# Side-chain swaps in a minibinder against a WYL domain protein

Target, from a WYL domain-containing protein of Cyanophyceae: MQEAAITEINQPWAKDLARVAVTFKLYGRLAFGYTVKPDDDFVGELEGESRQVIRKIFNTFWFLRDLARYWEQCEVIEPKSVRDRALEKITQLAQRYHLDLQ

Starting minibinder, 85 residues: SRRRRRRLLRSLLRAIRELREMIKRLKRKGLYDMVKFYRSFEVWYEEFARLLEAGDEDVDDEDIEEMISIIKQMLRVGKKALRRS

Predicted structure:
Amino acid sequence: MQEAAITEINQPWAKDLARVAVTFKLYGRLAFGYTVKPDDDFVGELEGESRQVIRKIFNTFWFLRDLARYWEQCEVIEPKSVRDRALEKITQLAQRYHLDLQ
Amino acid sequence: SRRRRRRLLRSLLRAIRELREMIKRLKRKGLYDMVKFYRSFEVWYEEFARLLEAGDEDVDDEDIEEMISIIKQMLRVGKKALRRS
Repeated sequence: MQEAAITEINQPWAKDLARVAVTFKLYGRLAFGYTVKPDDDFVGELEGESRQVIRKIFNTFWFLRDLARYWEQCEVIEPKSVRDRALEKITQLAQRYHLDLQ
Repeated sequence: SRRRRRRLLRSLLRAIRELREMIKRLKRKGLYDMVKFYRSFEVWYEEFARLLEAGDEDVDDEDIEEMISIIKQMLRVGKKALRRS
């Protein structure tokens, strides 16, 4: 599987694509070995076992699908719309395992 | 609902077909950077459509709606680029 599916979009037509600045945290191995990506607006320093990243995302569906491979090592911080979708997916997973979430 | 999901799947498949046609138009106009970008999305959308037809529950209705919305935006941007070329 490819890493981030979306390659460079710095061409004139690309500025017409609506992007969302997503703030997310990576933990553990994902944080330690993180390499700056083209669309990263900010890559924080490693703080303990975590690192914060802000990235402009066009395909937010694909972004969450990539994160789903590592739910236990990632957290979407903002925006609320993207964070809420991540929480919905985690809730569906918990329900599949018969866990009771509040 | 099963009825709503079927409607969404049909809409997604229609949007994917339109994206394929857009890619052909972009290629004929020599907009190869757009073609490369649009094809990367097409592969993923086709995979998701197959999973939906197989009854995979990892993709919910909101995911389908978002995928359709993204494709429609790509179609709008593609049409704009074709007018400029």

The site has an aromatic face, formed by the target's W13, F58, F61 and W62, and a charged edge that includes its R65, R85, E88, K89 and R96. The binder meets it with helices 2 and 3 and the acidic loop between them.

All structures and outcomes here come from computational prediction of the interface, and none is measured. Each variant is built on the incumbent, the best design so far, and compared with it.

## D60Y

What happens when tyrosine replaces an aspartate in the binder's loop?

Result: D60Y is predicted to bind worse. D60 forms salt bridges with the target's R85 and K89 and a hydrogen bond to Q92, though it lies near the acidic E88. Tyrosine rests against E88 and Q92 and hydrogen-bonds to the E88 backbone, which apparently cannot make up for the missing charge.

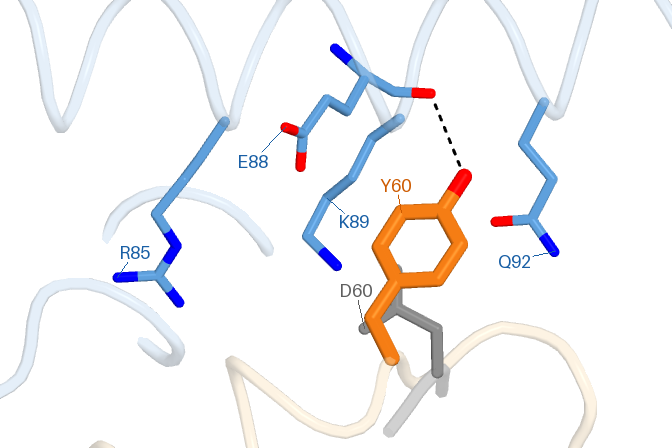
D60Y near the target's R85, E88, K89 and Q92, with the old side chain gray, the new one orange and target residues blue. These views use one predicted model apiece and draw its polar contacts as dashes; the text counts only contacts that most of the models share.

## D33E

How does a longer acid fare in helix 2?

Result: Predicted binding is about the same, so the incumbent stays. D33 touches the target's Q11 and W13 and hydrogen-bonds to the latter. Glutamate keeps only Q11 and approaches the target's negative E8, suggesting that the bond to W13 is dispensable.

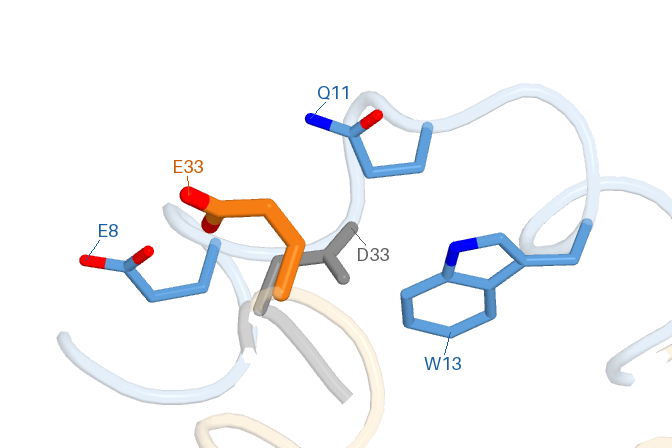
D33E with the target's E8, Q11 and W13.

## W44R

What does exchanging tryptophan for arginine do in helix 2?

Result: W44R underperforms in silico. Both side chains lie against the target's W62, and arginine adds a salt bridge to the target's D66. However, the binder's D58 loses its links to target K89 and R96. Either that loss or the removal of a broad aromatic surface could explain the outcome.

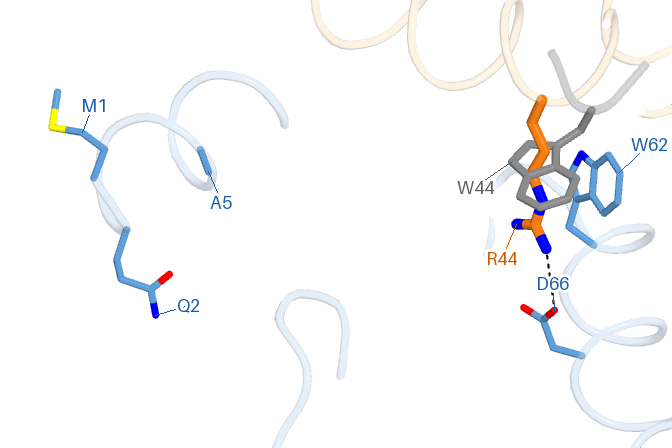
W44R with the target's M1, Q2, A5, W62 and D66.

## D60S

How does a small, neutral side chain do at loop position 60?

Result: By the model, D60S is less likely to bind. Serine gives up the aspartate's salt bridges and its bond to the target's Q92, and only grazes K89. The binder's E66 picks up target R85, as it does with D60Y. Since small and large replacements both fall short, the negative charge at 60 probably matters.

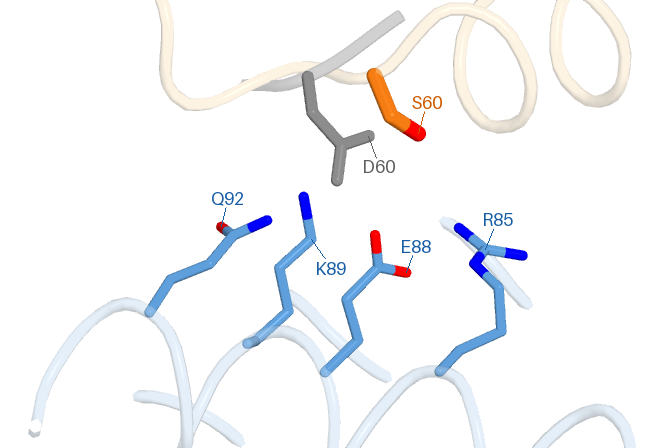
D60S with the target's R85, E88, K89 and Q92.

## Y38F

What is the effect of removing a tyrosine hydroxyl in helix 2?

Result: Y38F performs on a par with the incumbent in silico and is not kept. Y38 only brushes the target's W13, and phenylalanine makes no consistent contact, so there seems little here to lose.

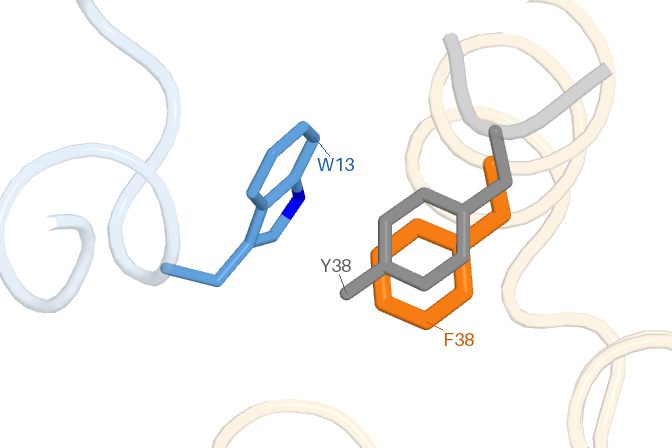
Y38F beside the target's W13.

## M34Q

What follows when glutamine replaces methionine in helix 2?

Result: M34Q is predicted to boost binding and becomes the incumbent. Glutamine is similar in length but more polar, and it leans on the target's W13 just as methionine does. The binder's neighboring D33 loses its hold on W13. These contacts do not explain the gain.

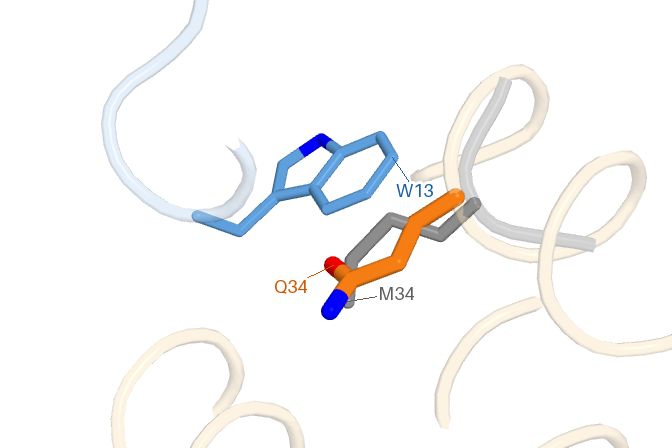
M34Q beside the target's W13.

## E57P

How does the binder's loop respond to proline in place of glutamate?

Result: E57P outperforms the incumbent in silico and is carried forward. E57 pairs with the target's R65, whereas proline sits against R96. The binder's D58 takes over R65 and its L51 reaches target F61, though its D60 lets go of K89. Proline restricts the backbone and may favor this arrangement of the loop.

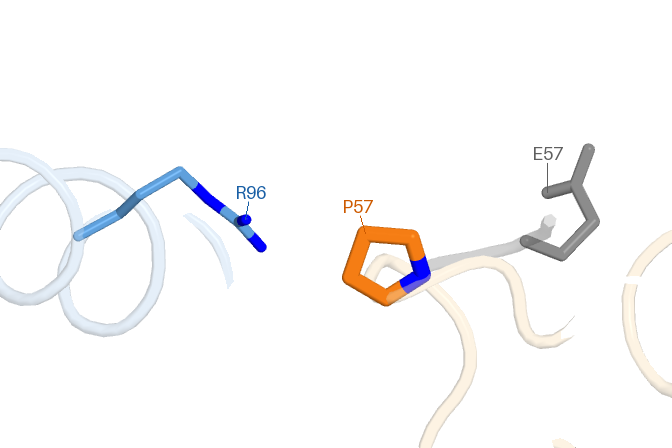
E57P near the target's R96, with the old binder superimposed on the new pose.

## D60Y with proline at 57

How does tyrosine at 60 fare in the altered loop?

Result: The swap is predicted to diminish binding. Tyrosine touches and hydrogen-bonds to the target's Q92 but gives up the aspartate's salt bridge to R85. The binder's E62 loses its bridge to R85 too. Every replacement of D60 breaks that residue's pairing with R85, a plausible common cause.

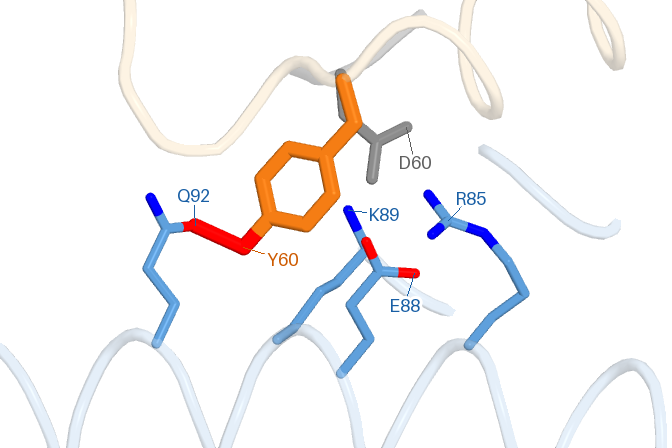
D60Y in the P57 design, with the target's R85, E88, K89 and Q92.

## R84K

What happens when lysine stands in for arginine at the end of helix 3?

Result: The model sees essentially no change, and R84 stays. Arginine forms a salt bridge with the target's D16, while the shorter lysine finds no lasting partner. This bridge appears optional, perhaps because the binder's K80 also pairs with D16.

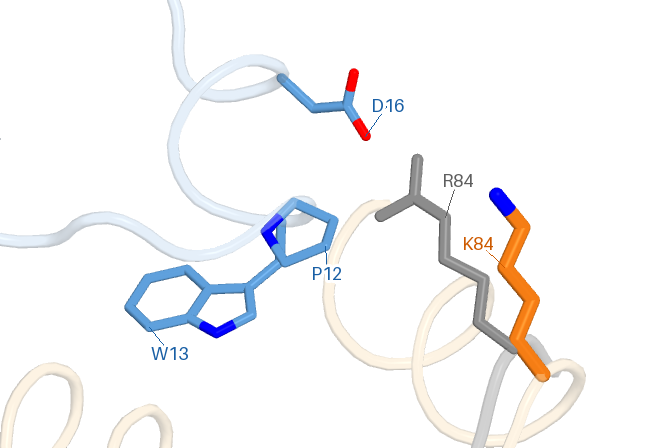
R84K with the target's P12, W13 and D16.

## M67Q

What does glutamine in place of methionine do within helix 3?

Result: M67Q is predicted to bind better and is the new incumbent. Methionine touches the target's N59, F61 and W62. Glutamine trades that packing for a hydrogen bond to N59, and the binder's D58 gains a salt bridge to target K89. An amide may suit this spot because it offers the asparagine a polar partner.

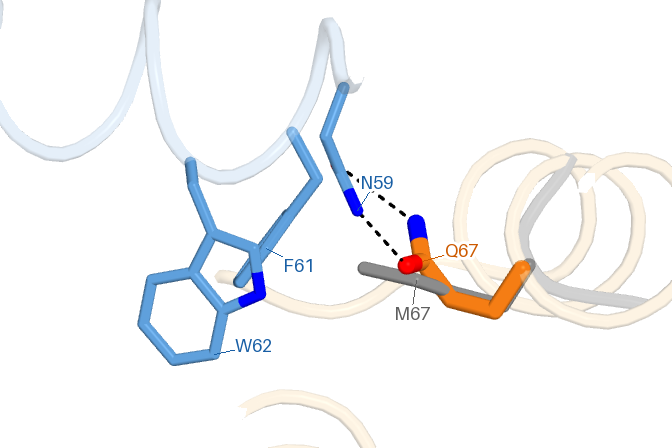
M67Q with the target's N59, F61 and W62.

## E66I

How does a branched hydrophobic residue compare with glutamate in helix 3?

Result: E66I is less likely to bind, by the model. The binder's E66 hydrogen-bonds to the target's T60 side chain and to the backbone of T60 and F61. Isoleucine's side chain cannot make such bonds and only skims T60 and R85, which likely explains the decline. The bridge from binder D58 to target K89 also disappears.

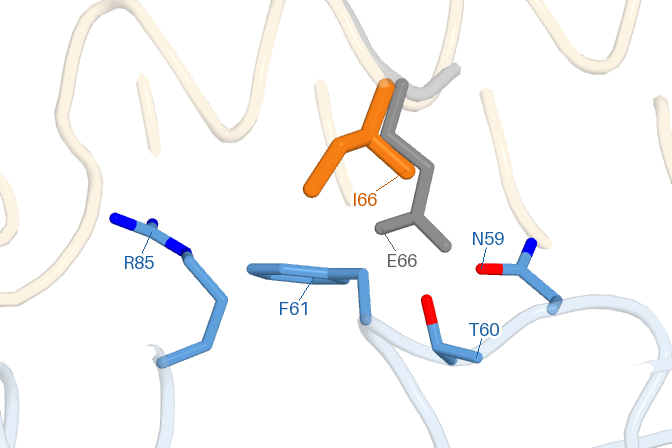
E66I with the target's N59, T60, F61 and R85.

## Y45E

What comes of replacing a helix 2 tyrosine with glutamate?

Result: Computed binding holds level, and the swap is not adopted. Y45 has only glancing contact with the target's F58 and N59, and glutamate just reaches N59. So marginal a position seems to tolerate very different chemistry.

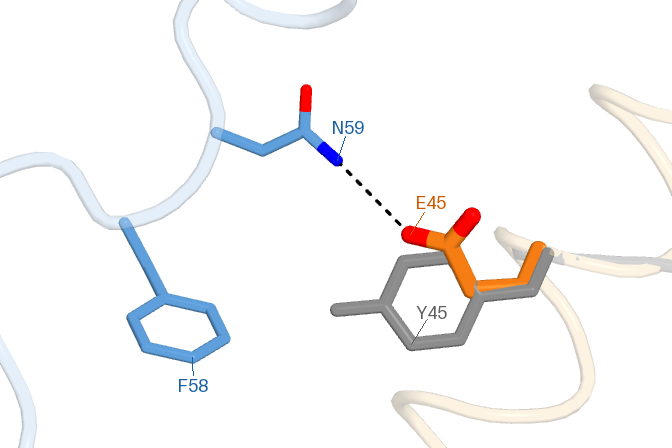
Y45E with the target's F58 and N59.

## F41N/E62P/I70L

How do one swap in helix 2 and two in helix 3 act together?

Result: The variant outperforms the incumbent in silico, and all three swaps are kept. F41 lies against the target's F58, which the smaller asparagine hardly reaches. Proline at 62 keeps contact with target R85 but drops the glutamate's salt bridge. Leucine at 70 covers target F58 and N59, as isoleucine does.

Proline may suit the start of helix 3, and leucine generally favors helices more than isoleucine, but no swap can be credited individually.

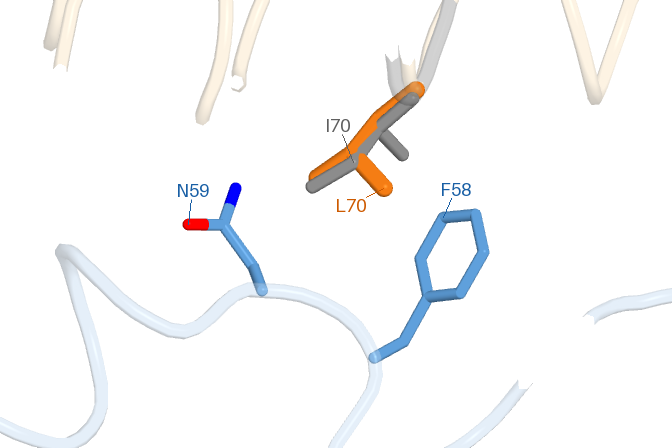
I70L with the target's F58 and N59.

## V59A

What happens when a loop valine is trimmed to alanine?

Result: V59A is predicted to bind far worse. The binder's V59 nestles against the target's F61, and alanine scarcely reaches the ring. The binder's L51 also loses target F61 and W62, and its E47 loses W62. Valine probably holds together a hydrophobic cluster that new contacts elsewhere cannot replace.

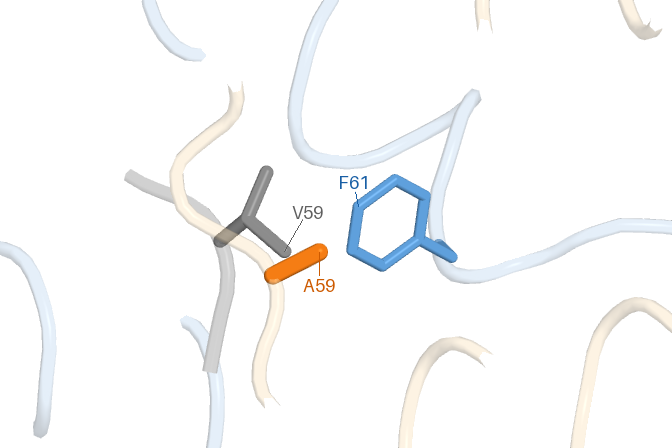
V59A beside the target's F61.

## D58K

What does a charge reversal do at loop position 58?

Result: D58K is about as likely to bind, by the model, so D58 remains. Lysine forfeits the aspartate's salt bridges with the target's R65 and K89 but keeps the backbone hydrogen bond to K89. The backbone may matter more here than the charge.

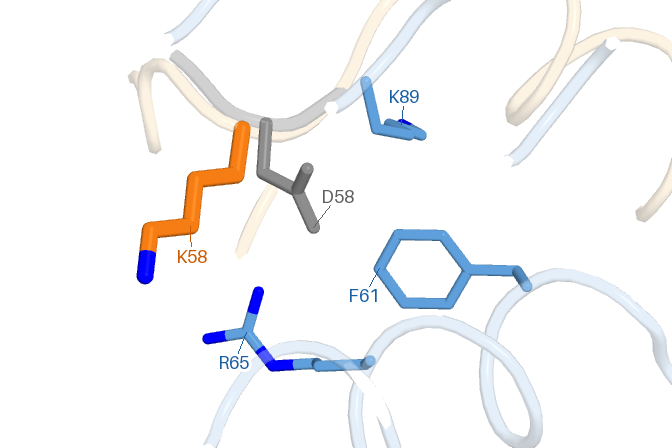
D58K with the target's F61, R65 and K89.

## P62A

How does alanine compare with proline at the start of helix 3?

Result: The two come out about even in silico, and proline stays. P62 rests on the target's R85, while alanine makes only faint contact. Neither that packing nor proline's rigidity appears essential.

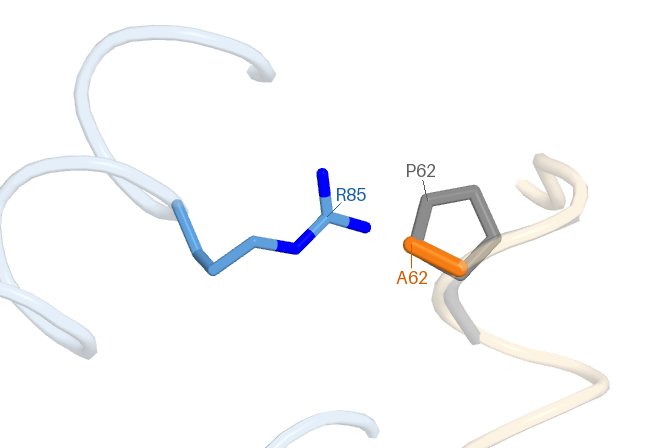
P62A beside the target's R85.

## V59L/D63V/V77W

What is the combined effect of a larger loop residue and two swaps in helix 3?

Result: This variant underperforms in silico by a wide margin. Leucine at 59 and valine at 63 both keep contact with the target's F61, but D63's salt bridges to target R85 and K89 vanish. V77 sits among target W13, D16 and L17; tryptophan leaves D16, reaches A14 and hydrogen-bonds to the W13 backbone.

The binder settles into a different position, and its F48 and L51 lose target F61. Added bulk or lost charge could be responsible, and the variant does not separate them.

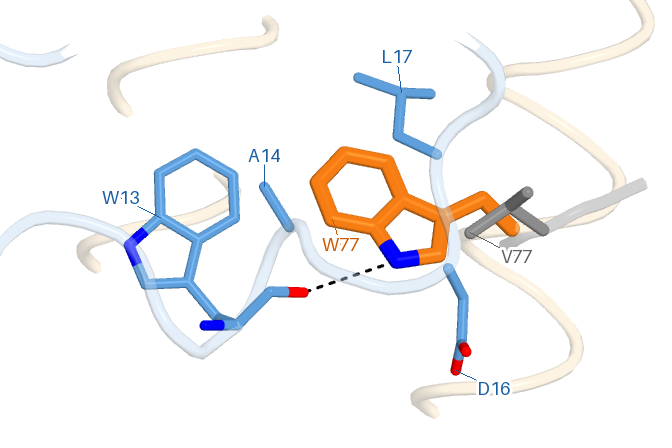
V77W with the target's W13, A14, D16 and L17.

## The best design

The best design carries M34Q/F41N/E57P/E62P/M67Q/I70L. It is predicted to bind far better than the starting minibinder, and its interface is modelled with confidence.

Final sequence: SRRRRRRLLRSLLRAIRELREMIKRLKRKGLYDQVKFYRSNEVWYEEFARLLEAGDPDVDDPDIEEQISLIKQMLRVGKKALRRS

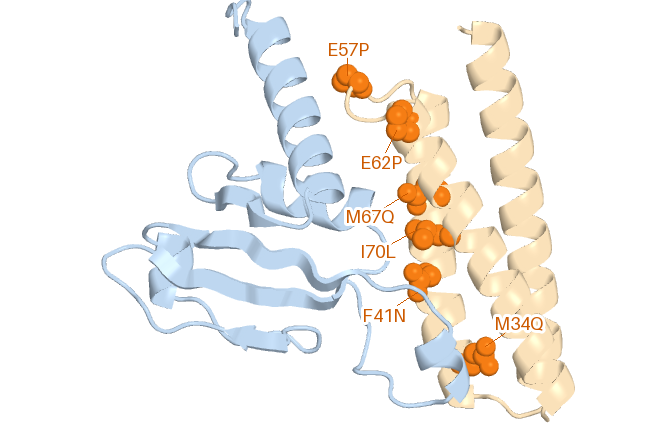
The whole final complex, with the target pale blue, the binder pale orange and side chains that differ from the start as orange spheres.

## What this target wants from a binder

The predictions favor hydrophobic cover over the target's F61 and W62, supplied by the binder's W44, F48, L51 and V59. Valine at 59 has the strongest support, and tryptophan is preferred to arginine at 44. In the final model, binder L70 and M74 also cover target F58, while F37 and V77 meet W13 and L17.

Beside this surface, the model favors specific polar partners: aspartate at binder position 60 for target R85, glutamate at 66 for target T60 and the adjoining backbone, and glutamine at 67 for target N59. Binder D63 pairs with target R85 and K89, though it is never tested alone. Glutamine at 34 and proline at 57 are favored for less certain reasons.

The predictions argue against shrinking V59, removing the charge at 60, making 66 hydrophobic or combining V59L/D63V/V77W. Binder positions 33, 38, 45, 58, 62 and 84 tolerate the single swaps tried, so a salt bridge in the model is not by itself evidence that a side chain is needed.